# A helical minibinder at the isoleucine loop of O-acetyl-ADP-ribose deacetylase

An isoleucine in a glycine-rich loop marks the site on O-acetyl-ADP-ribose deacetylase considered here, offering a hydrophobic side chain on an otherwise largely polar surface. The binder is a 68-residue miniprotein with two helices. All structures and binding outcomes that follow come from computation, and none has been measured.

The target sequence is: MVPVNYKGVQIEVLEADITEQQVDAIVNAANNELILGGGVAGAIARKGGPSIQEECNRHGPIRVGEAAITGAGNLPAKYVIHAASMRLGGKATAESIRSSVAHSLRLADEHHVRSIALPAVGMGIAGFPLREGARLMMETLKTHIDTGTGLQQVRFCLFGREAREAFEQALQEVFGVS

The starting binder sequence is: RPPGELTDSAIFILEVMAQQIRDIGELIEEVAEEERSGEDASKTRRELINTIESFGVKAKLFEEKANR

Computed backbone of the complex, before any changes:
């Protein structure tokens, strides 16, 4: 799939394992307690090792709509940014996704992250609709870039074709000109 | 602290630990198959060890949450 360049930021959508990305930071779809569960968080714990949860234990709980940054343990990334889009056992909302993604992007800039990978925050079992969530995340990214960013590369790493297609459509709708 | 009162976070940690036990079992089987077939098992072994250690961190966290 062809990446989009927007104000010097390369934006691409991939069907890929986020834990394998060689980027400065990856985003975890987190709960407010910062307790790594299943899905993306489970893969982060399995591949990154125990230090990520240990760091989370020193920071959590945080508020829904916030993010926290930790080291990445044995992952190829330098940081993990935990976007807390829901309460433990709860569901994500449009506001919690927007706010936690926006905060994640600000933390990335504060830590001089130039390349970042994001999953479908708050979607799937977390309950937020895929098409609406994809568009919301792309709009949040566009707003962040418009205010100024050090990011040079953004990858959306999705599980499955349906998620990839939803994010590709959102990328075209939000960043495309036709 | 009464031992019969668990928080939502303590219950969630137990659920994660149960899944980690299943993952450990699966990883053990994968290591055995890779060894039997002559493949390099070193990456799968690393994931197995990481998961065992992560289970330990979760067990410690469960103890902390259950005692509050």
């Amino acid at each position: 799939m062809v990446p989009v360049n927007y104000k010097g930021v390369q934006i691409e959508v991939l069907e890929a394992d986020i834990t394998e990305q060689q980027v400065d930071a990856i985003v975890n779809a987190a709960n407010n307690e910062l307790i790594l569960g299943g899905g993306v968080a489970g893969a982060i714990a399995r591949k990154g090792g125990p230090s990520i949860q240990e760091e989370c234990n020193r920071h959590g709980p945080i508020r829904v709509g916030e993010a926290a940054i930790t080291g990445a343990g044995n992952l190829p990334a330098k940081y993990v940014i935990h976007a807390a889009s829901m309460r433990l056992g709860g569901k994500a909302t449009a506001e919690s996704i927007r706010s936690s993604v926006a905060h994640s992007l600000r933390l990335a800039d504060e830590h001089h992250v130039r390349s970042i990978a994001l999953p479908a925050v708050g979607m799937g079992i977390a309950g937020f609709p895929l098409r609406e969530g994809a568009r919301l995340m792309m709009e949040t990214l566009k707003t962040h870039i418009d205010t100024g960013t050090g990011l040079q590369q953004v990858r959306f790493c999705l599980f499955g074709r349906e998620a990839r297609e939803a994010f590709e459509q959102a990328l075209q709708e939000v960043f495309g000109v036709s | 602290r009464p031992p019969g009162e668990l928080t939502d976070s303590a219950i969630f940690i137990l659920e994660v630990m149960a899944q980690q036990i299943r993952d450990i079992g699966e990883l053990i089987e994968e290591v055995a198959e890779e060894e039997r077939s002559g493949e390099d098992a070193s990456k799968t072994r690393r994931e197995l060890i990481n998961t065992i250690e992560s289970f330990g961190v979760k067990a410690k966290l469960f103890e902390e949450k259950a005692n509050r």

In the starting model, the binder's Phe12 and Ile13, on helix 1, and Leu61, on helix 2, gather around that isoleucine, the target's Ile35. Helix 2 also runs along the target from Arg46 to Asn57, and its Lys65 forms a salt bridge with the target's Glu33. Each mutant is made from, and compared with, the best design so far, called the working design. Edited residues always belong to the binder.

## The length of helix 2

Lys43→Arg changes a helix 2 residue that only grazes the target's Glu20. Built from the starting design, this mutant is predicted to be much the weaker binder. The model cannot place it reliably on the target, so there are no new contacts to read. The edit keeps the positive charge at a marginal position, and the original contacts do not explain so large a loss. Lys43 stays.

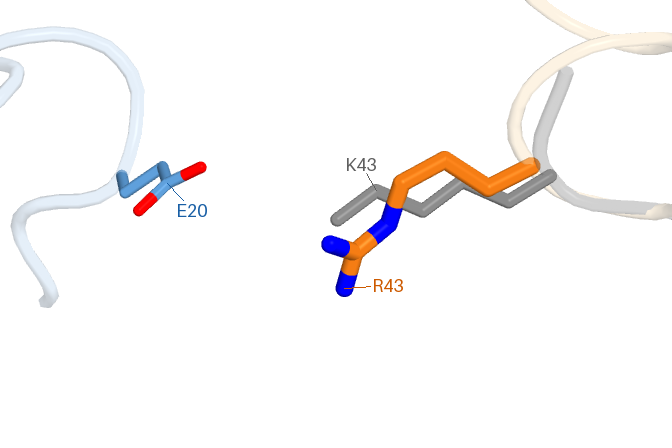
Lys43→Arg near the target's Glu20, with the mutant laid onto the earlier design's pose; in the close-ups, the old side chain is gray, the new one orange and target residues blue. Each close-up shows one of several predicted models, with close polar atoms joined by dashes; the text counts only contacts that most of the models share.

The next mutant combines Phe12→Ile, Glu53→Asp, Val57→Trp and Lys58→Arg. Phe12 rests against the target's Ile35, Gly37 and Leu88. On helix 2, Glu53 lies against the target's Pro50, Val57 meets its Gln53 and Glu54, and Lys58 hydrogen-bonds to Gln53 and the backbone of Leu36. The mutant is expected to bind far worse, and no dependable arrangement of the complex emerges. Shrinking two contact residues while enlarging two others may spoil the fit, but the loss cannot be assigned to any one edit. None is kept.

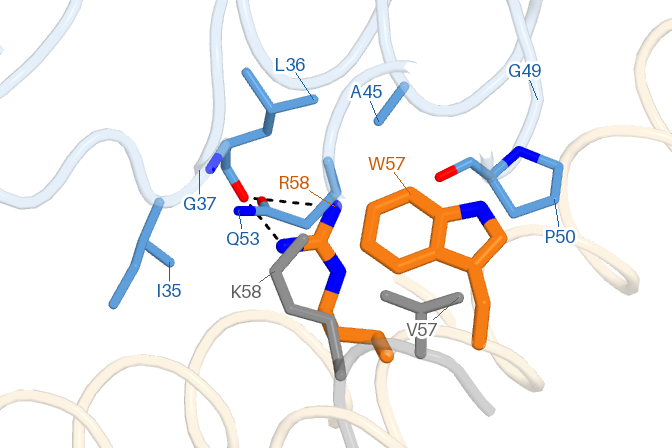
Val57→Trp and Lys58→Arg, with the target's Ile35, Leu36, Gly37, Pro50 and Gln53 among the residues drawn.

Leu61→Tyr replaces the helix 2 side chain that sits against the target's Ile35 and Asn57. Predicted binding deteriorates relative to the working design. The tyrosine reaches the same partners, and the binder's Lys58 even gains a packing contact with the target's Gln53, so lost contacts are not the explanation. A flat ring with a polar tip may simply suit the surface of Ile35 less well than a branched aliphatic group. Leu61 is retained.

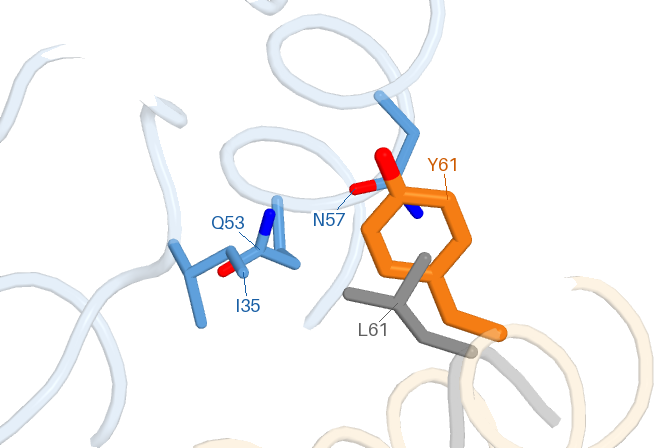
Leu61→Tyr beside the target's Ile35, Gln53 and Asn57.

Another mutant makes Leu61→Phe together with Leu27→Lys, Glu47→Gln and Glu53→Asp. Leu61 and Glu53 start with the contacts already described. Leu27, on helix 1, brushes the target's Arg46, while Glu47 forms a salt bridge with that arginine and leans against the target's Lys47. Introduced together, these edits are a large setback for modelled binding, and the binder's position becomes uncertain. Removing a negative charge and adding a positive one beside two basic target residues is plausibly unfavorable, although the edits at positions 53 and 61 could matter as much. The starting sequence remains the working design.

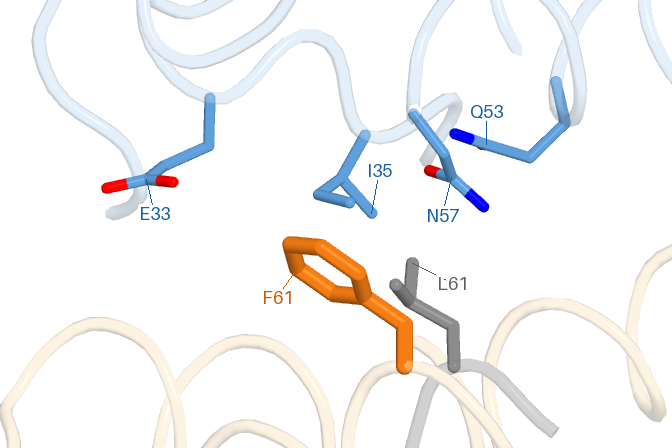
Leu61→Phe with the target's Glu33, Ile35, Gln53 and Asn57.

## Opposite the target's Leu36 and Gln53

Lys58→Tyr alters the residue whose hydrogen bonds reach both the target's loop, at the Leu36 backbone, and its helix, at Gln53. The computed interaction gains strength over the working design. Tyrosine preserves both hydrogen bonds and also lies against Gln53. The likely advantage is that a rigid ring presents a polar group to the same partners while covering more surface, with less flexibility to lose on binding and no charge to shield from water. Tyr58 enters the working design.

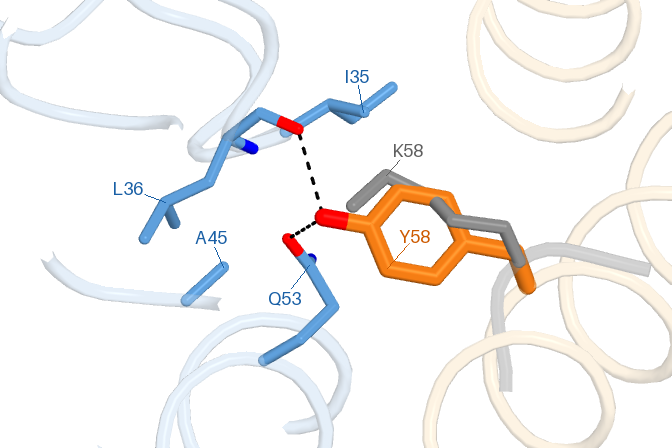
Lys58→Tyr among the target's Ile35, Leu36, Ala45 and Gln53.

Tyr58→Arg then exchanges that ring, with its hydrogen bonds and its packing against Gln53, for a long cationic side chain. The predicted verdict is a severely impaired binder, for which the model finds no trustworthy placement. Arginine is a capable hydrogen-bond donor, so that capacity alone seems insufficient here. Its broad, charged end may fit between loop and helix less well than either a tyrosine hydroxyl or the small amino group of lysine. Tyr58 stays.

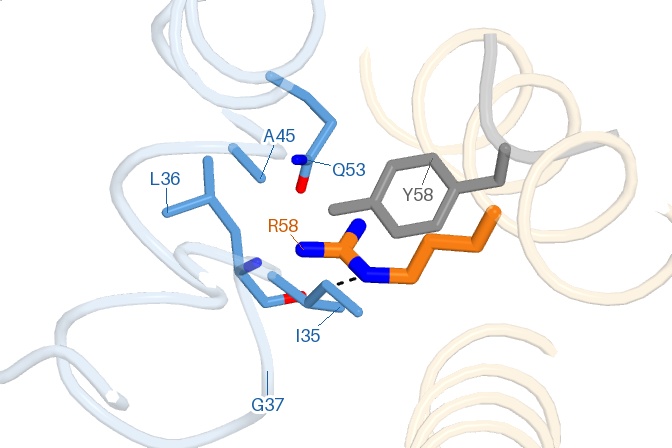
Tyr58→Arg with the target's Ile35, Leu36, Gly37, Ala45 and Gln53.

## The margins and core of the interface

Gly25→Pro falls in helix 1, at a position with no lasting contact with the target. Built from the working design, this mutant is the stronger binder in the prediction. The proline makes no steady contact either, so the interface offers no direct explanation. Proline restricts the backbone and usually bends or interrupts a helix, which might alter how helix 1 is presented, but this is conjecture. Pro25 is carried forward alongside Tyr58.

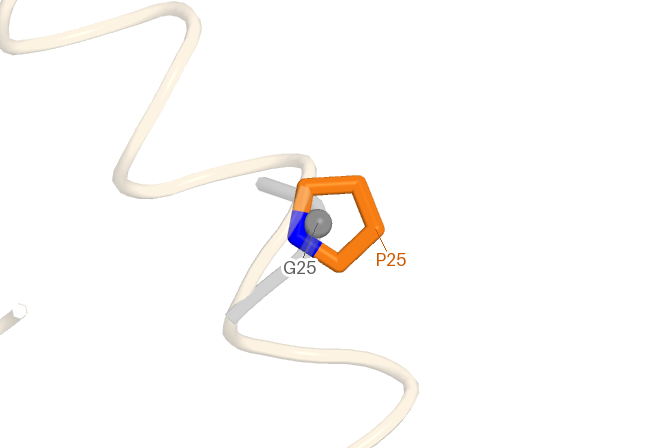
Gly25→Pro, with no target residue near enough to draw.

Gln20→Leu changes another helix 1 residue that stays clear of the target. The mutant is expected to bind about as well as the working design. Leucine also remains out of contact, consistent with the neutral result. Elsewhere, a hydrogen bond appears between the binder's Asn50 and the target's Asn74, without an evident benefit. The working design keeps Gln20.

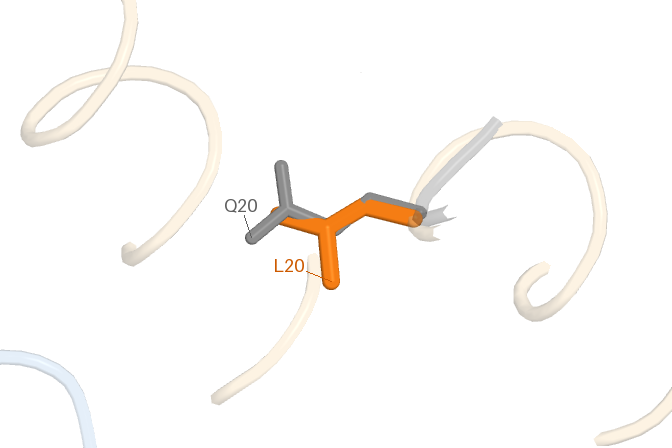
Gln20→Leu, with no target residue in drawing range.

The next mutant carries Ile13→Glu, Asn50→Leu, Glu53→Met and Tyr58→Leu. Ile13 touches the target's Ile35, and Asn50 hydrogen-bonds to the backbone of its Arg46 and Lys47 while resting on Gly49. Glu53 meets Pro50, and Tyr58 links Leu36 with Gln53. Modelled binding deteriorates sharply, and the complex has no well-defined arrangement. Leucine side chains cannot supply the hydrogen bonds made at positions 50 and 58, and Glu13 would put a charge against a hydrophobic partner. Each is a credible cause, but this mutant does not separate them from one another or from Met53. All four edits are discarded.

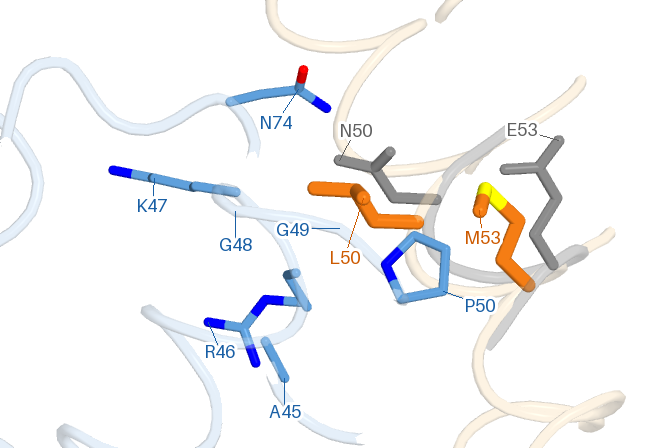
Asn50→Leu and Glu53→Met, laid onto the earlier design's pose, near the target's Ala45 to Pro50 and Asn74.

Ala66→Leu enlarges a residue near the end of helix 2 that has no persistent target contact. Introduced into this binder, it is a neutral change for predicted binding. The leucine finds no partner on the target, so its added hydrophobic surface presumably goes unused. Ala66 is retained.

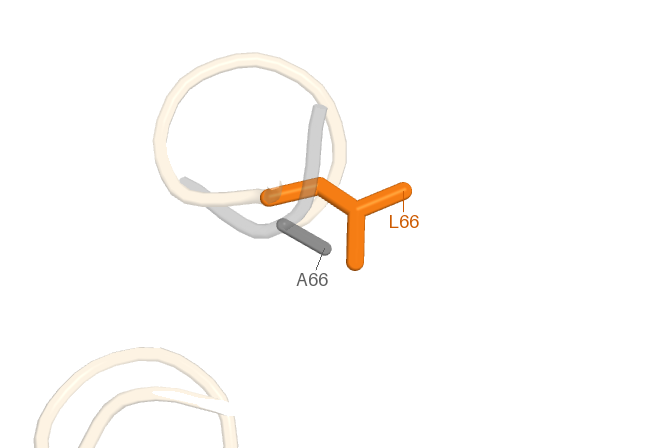
Ala66→Leu, with no target residue close enough to show.

A further mutant joins Gly4→Asp in the amino-terminal loop, Ala10→Glu and Gln20→Leu in helix 1, and Gly56→Pro in helix 2. None of the original residues is in steady contact with the target. The computed interaction is stronger than that of the working design. The new residues stay out of contact too, but the binder's Tyr58 now also lies against the target's Ile35. This suggests an indirect adjustment of the fit, perhaps through backbone shape or overall charge. Leu20 was neutral alone, and no single edit can be credited. All four join the working design.

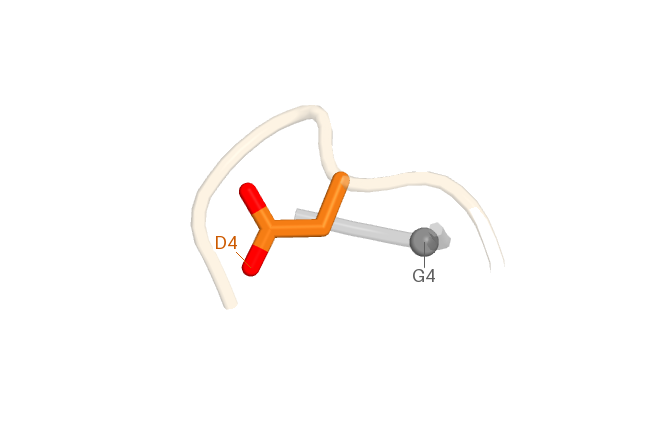
Gly4→Asp, with the old binder laid onto the new pose and no target residue near enough to draw.

Ala66→Leu is now made in this updated background, where the alanine still has no steady partner on the target. The predicted verdict is an equivalent binder. Leucine again makes no lasting contact, supporting the view that this position lies outside the binding surface. Ala66 stays.

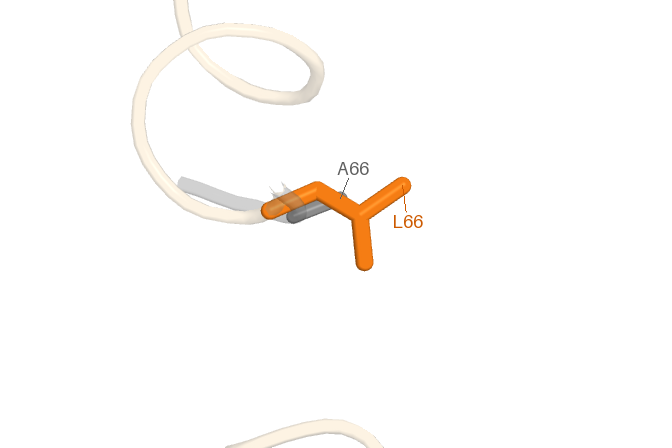
Ala66→Leu in the updated background, with no target residue in drawing range.

## Around the Ile35 loop

Val16→Ile adds a methylene group to a helix 1 residue that only skims the target's Leu36 and Gly37. Built from the working design, the mutant is modelled as neither stronger nor weaker. Isoleucine settles against Gly37, while the contact between the binder's Tyr58 and the target's Ile35 disappears. One small gain in packing may offset one small loss. Val16 is kept.

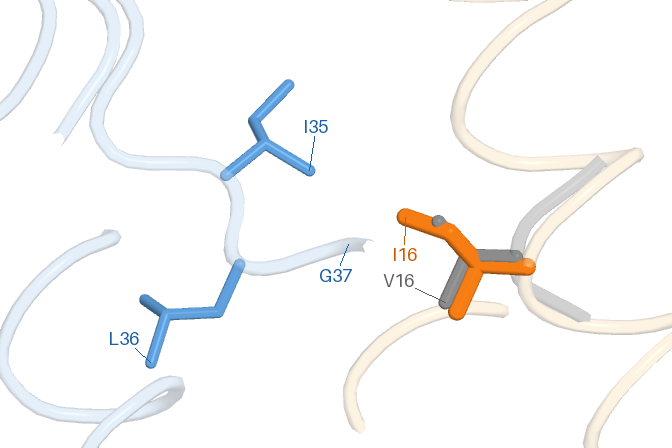
Val16→Ile beside the target's Ile35, Leu36 and Gly37.

The next mutant combines Ile13→Val, Ser54→Thr, Tyr58→Arg and Leu61→Tyr. Ile13, Tyr58 and Leu61 all touch the target's Ile35; Tyr58 also engages Leu36 and Gln53, and Leu61 meets Asn57. Ser54 lightly brushes the target's Gly49 and Pro50. This mutant is expected to bind far worse.

Val13 still reaches Ile35, and Thr54 rests on Pro50. Arg58 keeps both hydrogen bonds and lies against Leu36 and Gln53, but no longer touches Ile35. Tyr61 keeps Ile35 and loses Asn57, and the salt bridge from the binder's Lys65 to the target's Glu33 is gone. Arg58 and Tyr61 each lowered predicted binding alone, making them the likeliest causes, though their shares here are unknown. Preserving hydrogen bonds evidently does not guarantee a good fit. The working design is unchanged.

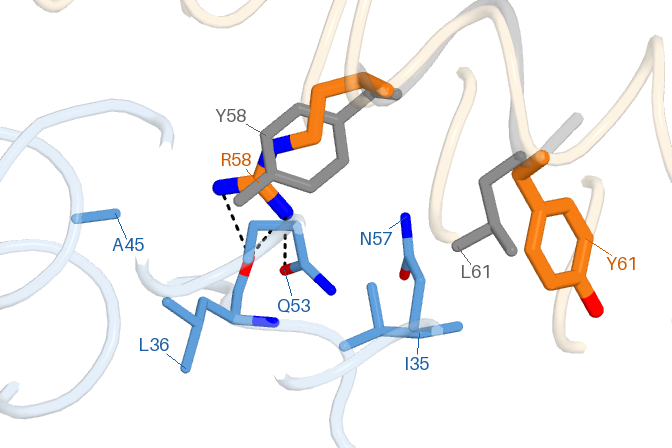
Tyr58→Arg and Leu61→Tyr with the target's Ile35, Leu36, Ala45, Gln53 and Asn57.

Ser9→Tyr places a ring on helix 1 where the serine makes only glancing contact with the target's Glu33, Ile35 and Leu88. Predicted binding deteriorates against the working design. The tyrosine presses against all three residues, but the binder's Lys65 loses its salt bridge to Glu33. The ring may crowd that glutamate, costing more than the added packing returns. Ser9 stays.

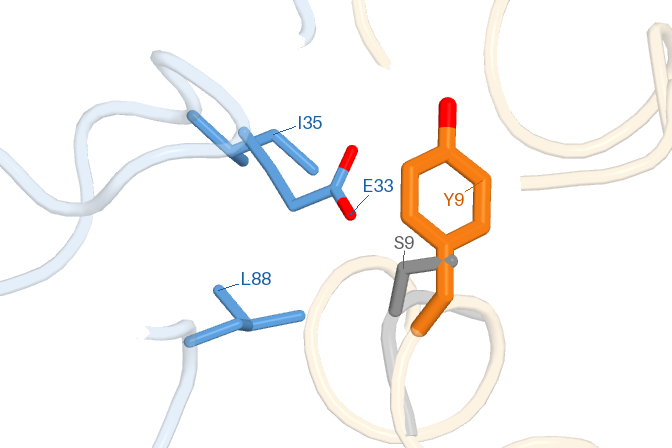
Ser9→Tyr beside the target's Glu33, Ile35 and Leu88.

## What the target asks of a binder

The best design carries Gly4→Asp, Ala10→Glu, Gln20→Leu, Gly25→Pro, Gly56→Pro and Lys58→Tyr. It is predicted to bind far better than the starting design, and its interface is modelled with confidence.

Its sequence is: RPPDELTDSEIFILEVMAQLIRDIPELIEEVAEEERSGEDASKTRRELINTIESFPVYAKLFEEKANR

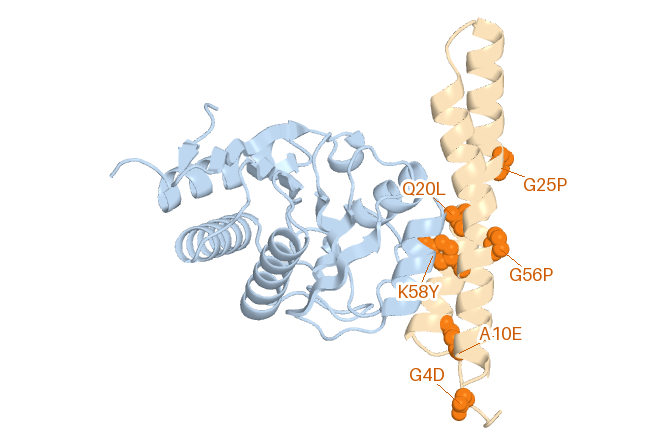
The final complex, with the target in pale blue, the binder in pale orange and side chains that differ from the start as orange spheres.

The predictions favor a binder that surrounds the target's Ile35 with hydrophobic surface, supplied here by Phe12, Ile13, Leu61 and the ring of Tyr58. Position 58 gives the clearest preference: tyrosine, which combines packing with hydrogen bonds to the target's Leu36 backbone and Gln53, outperforms both lysine and arginine. At position 61, leucine is preferred to tyrosine.

The other contacts are retained in the best model, although none was tested by an isolated edit. The binder's Asn50 provides a compact polar group for the target's Arg46 and Lys47 backbone and for Asn74. Its Glu53 and Val57 cover the target's Pro50, Gln53 and Glu54, and its Lys65 supplies a positive charge for Glu33. The binder's Glu47 now simply rests against Arg46, without the starting salt bridge.

Away from the interface, the predictions favor Pro25 and the group of Asp4, Glu10, Leu20 and Pro56, for reasons that direct contacts do not establish. They show no benefit from a larger side chain at position 16 or 66. They argue against arginine at 43 or 58, tyrosine at 9 or 61, and changing several established contact residues at once.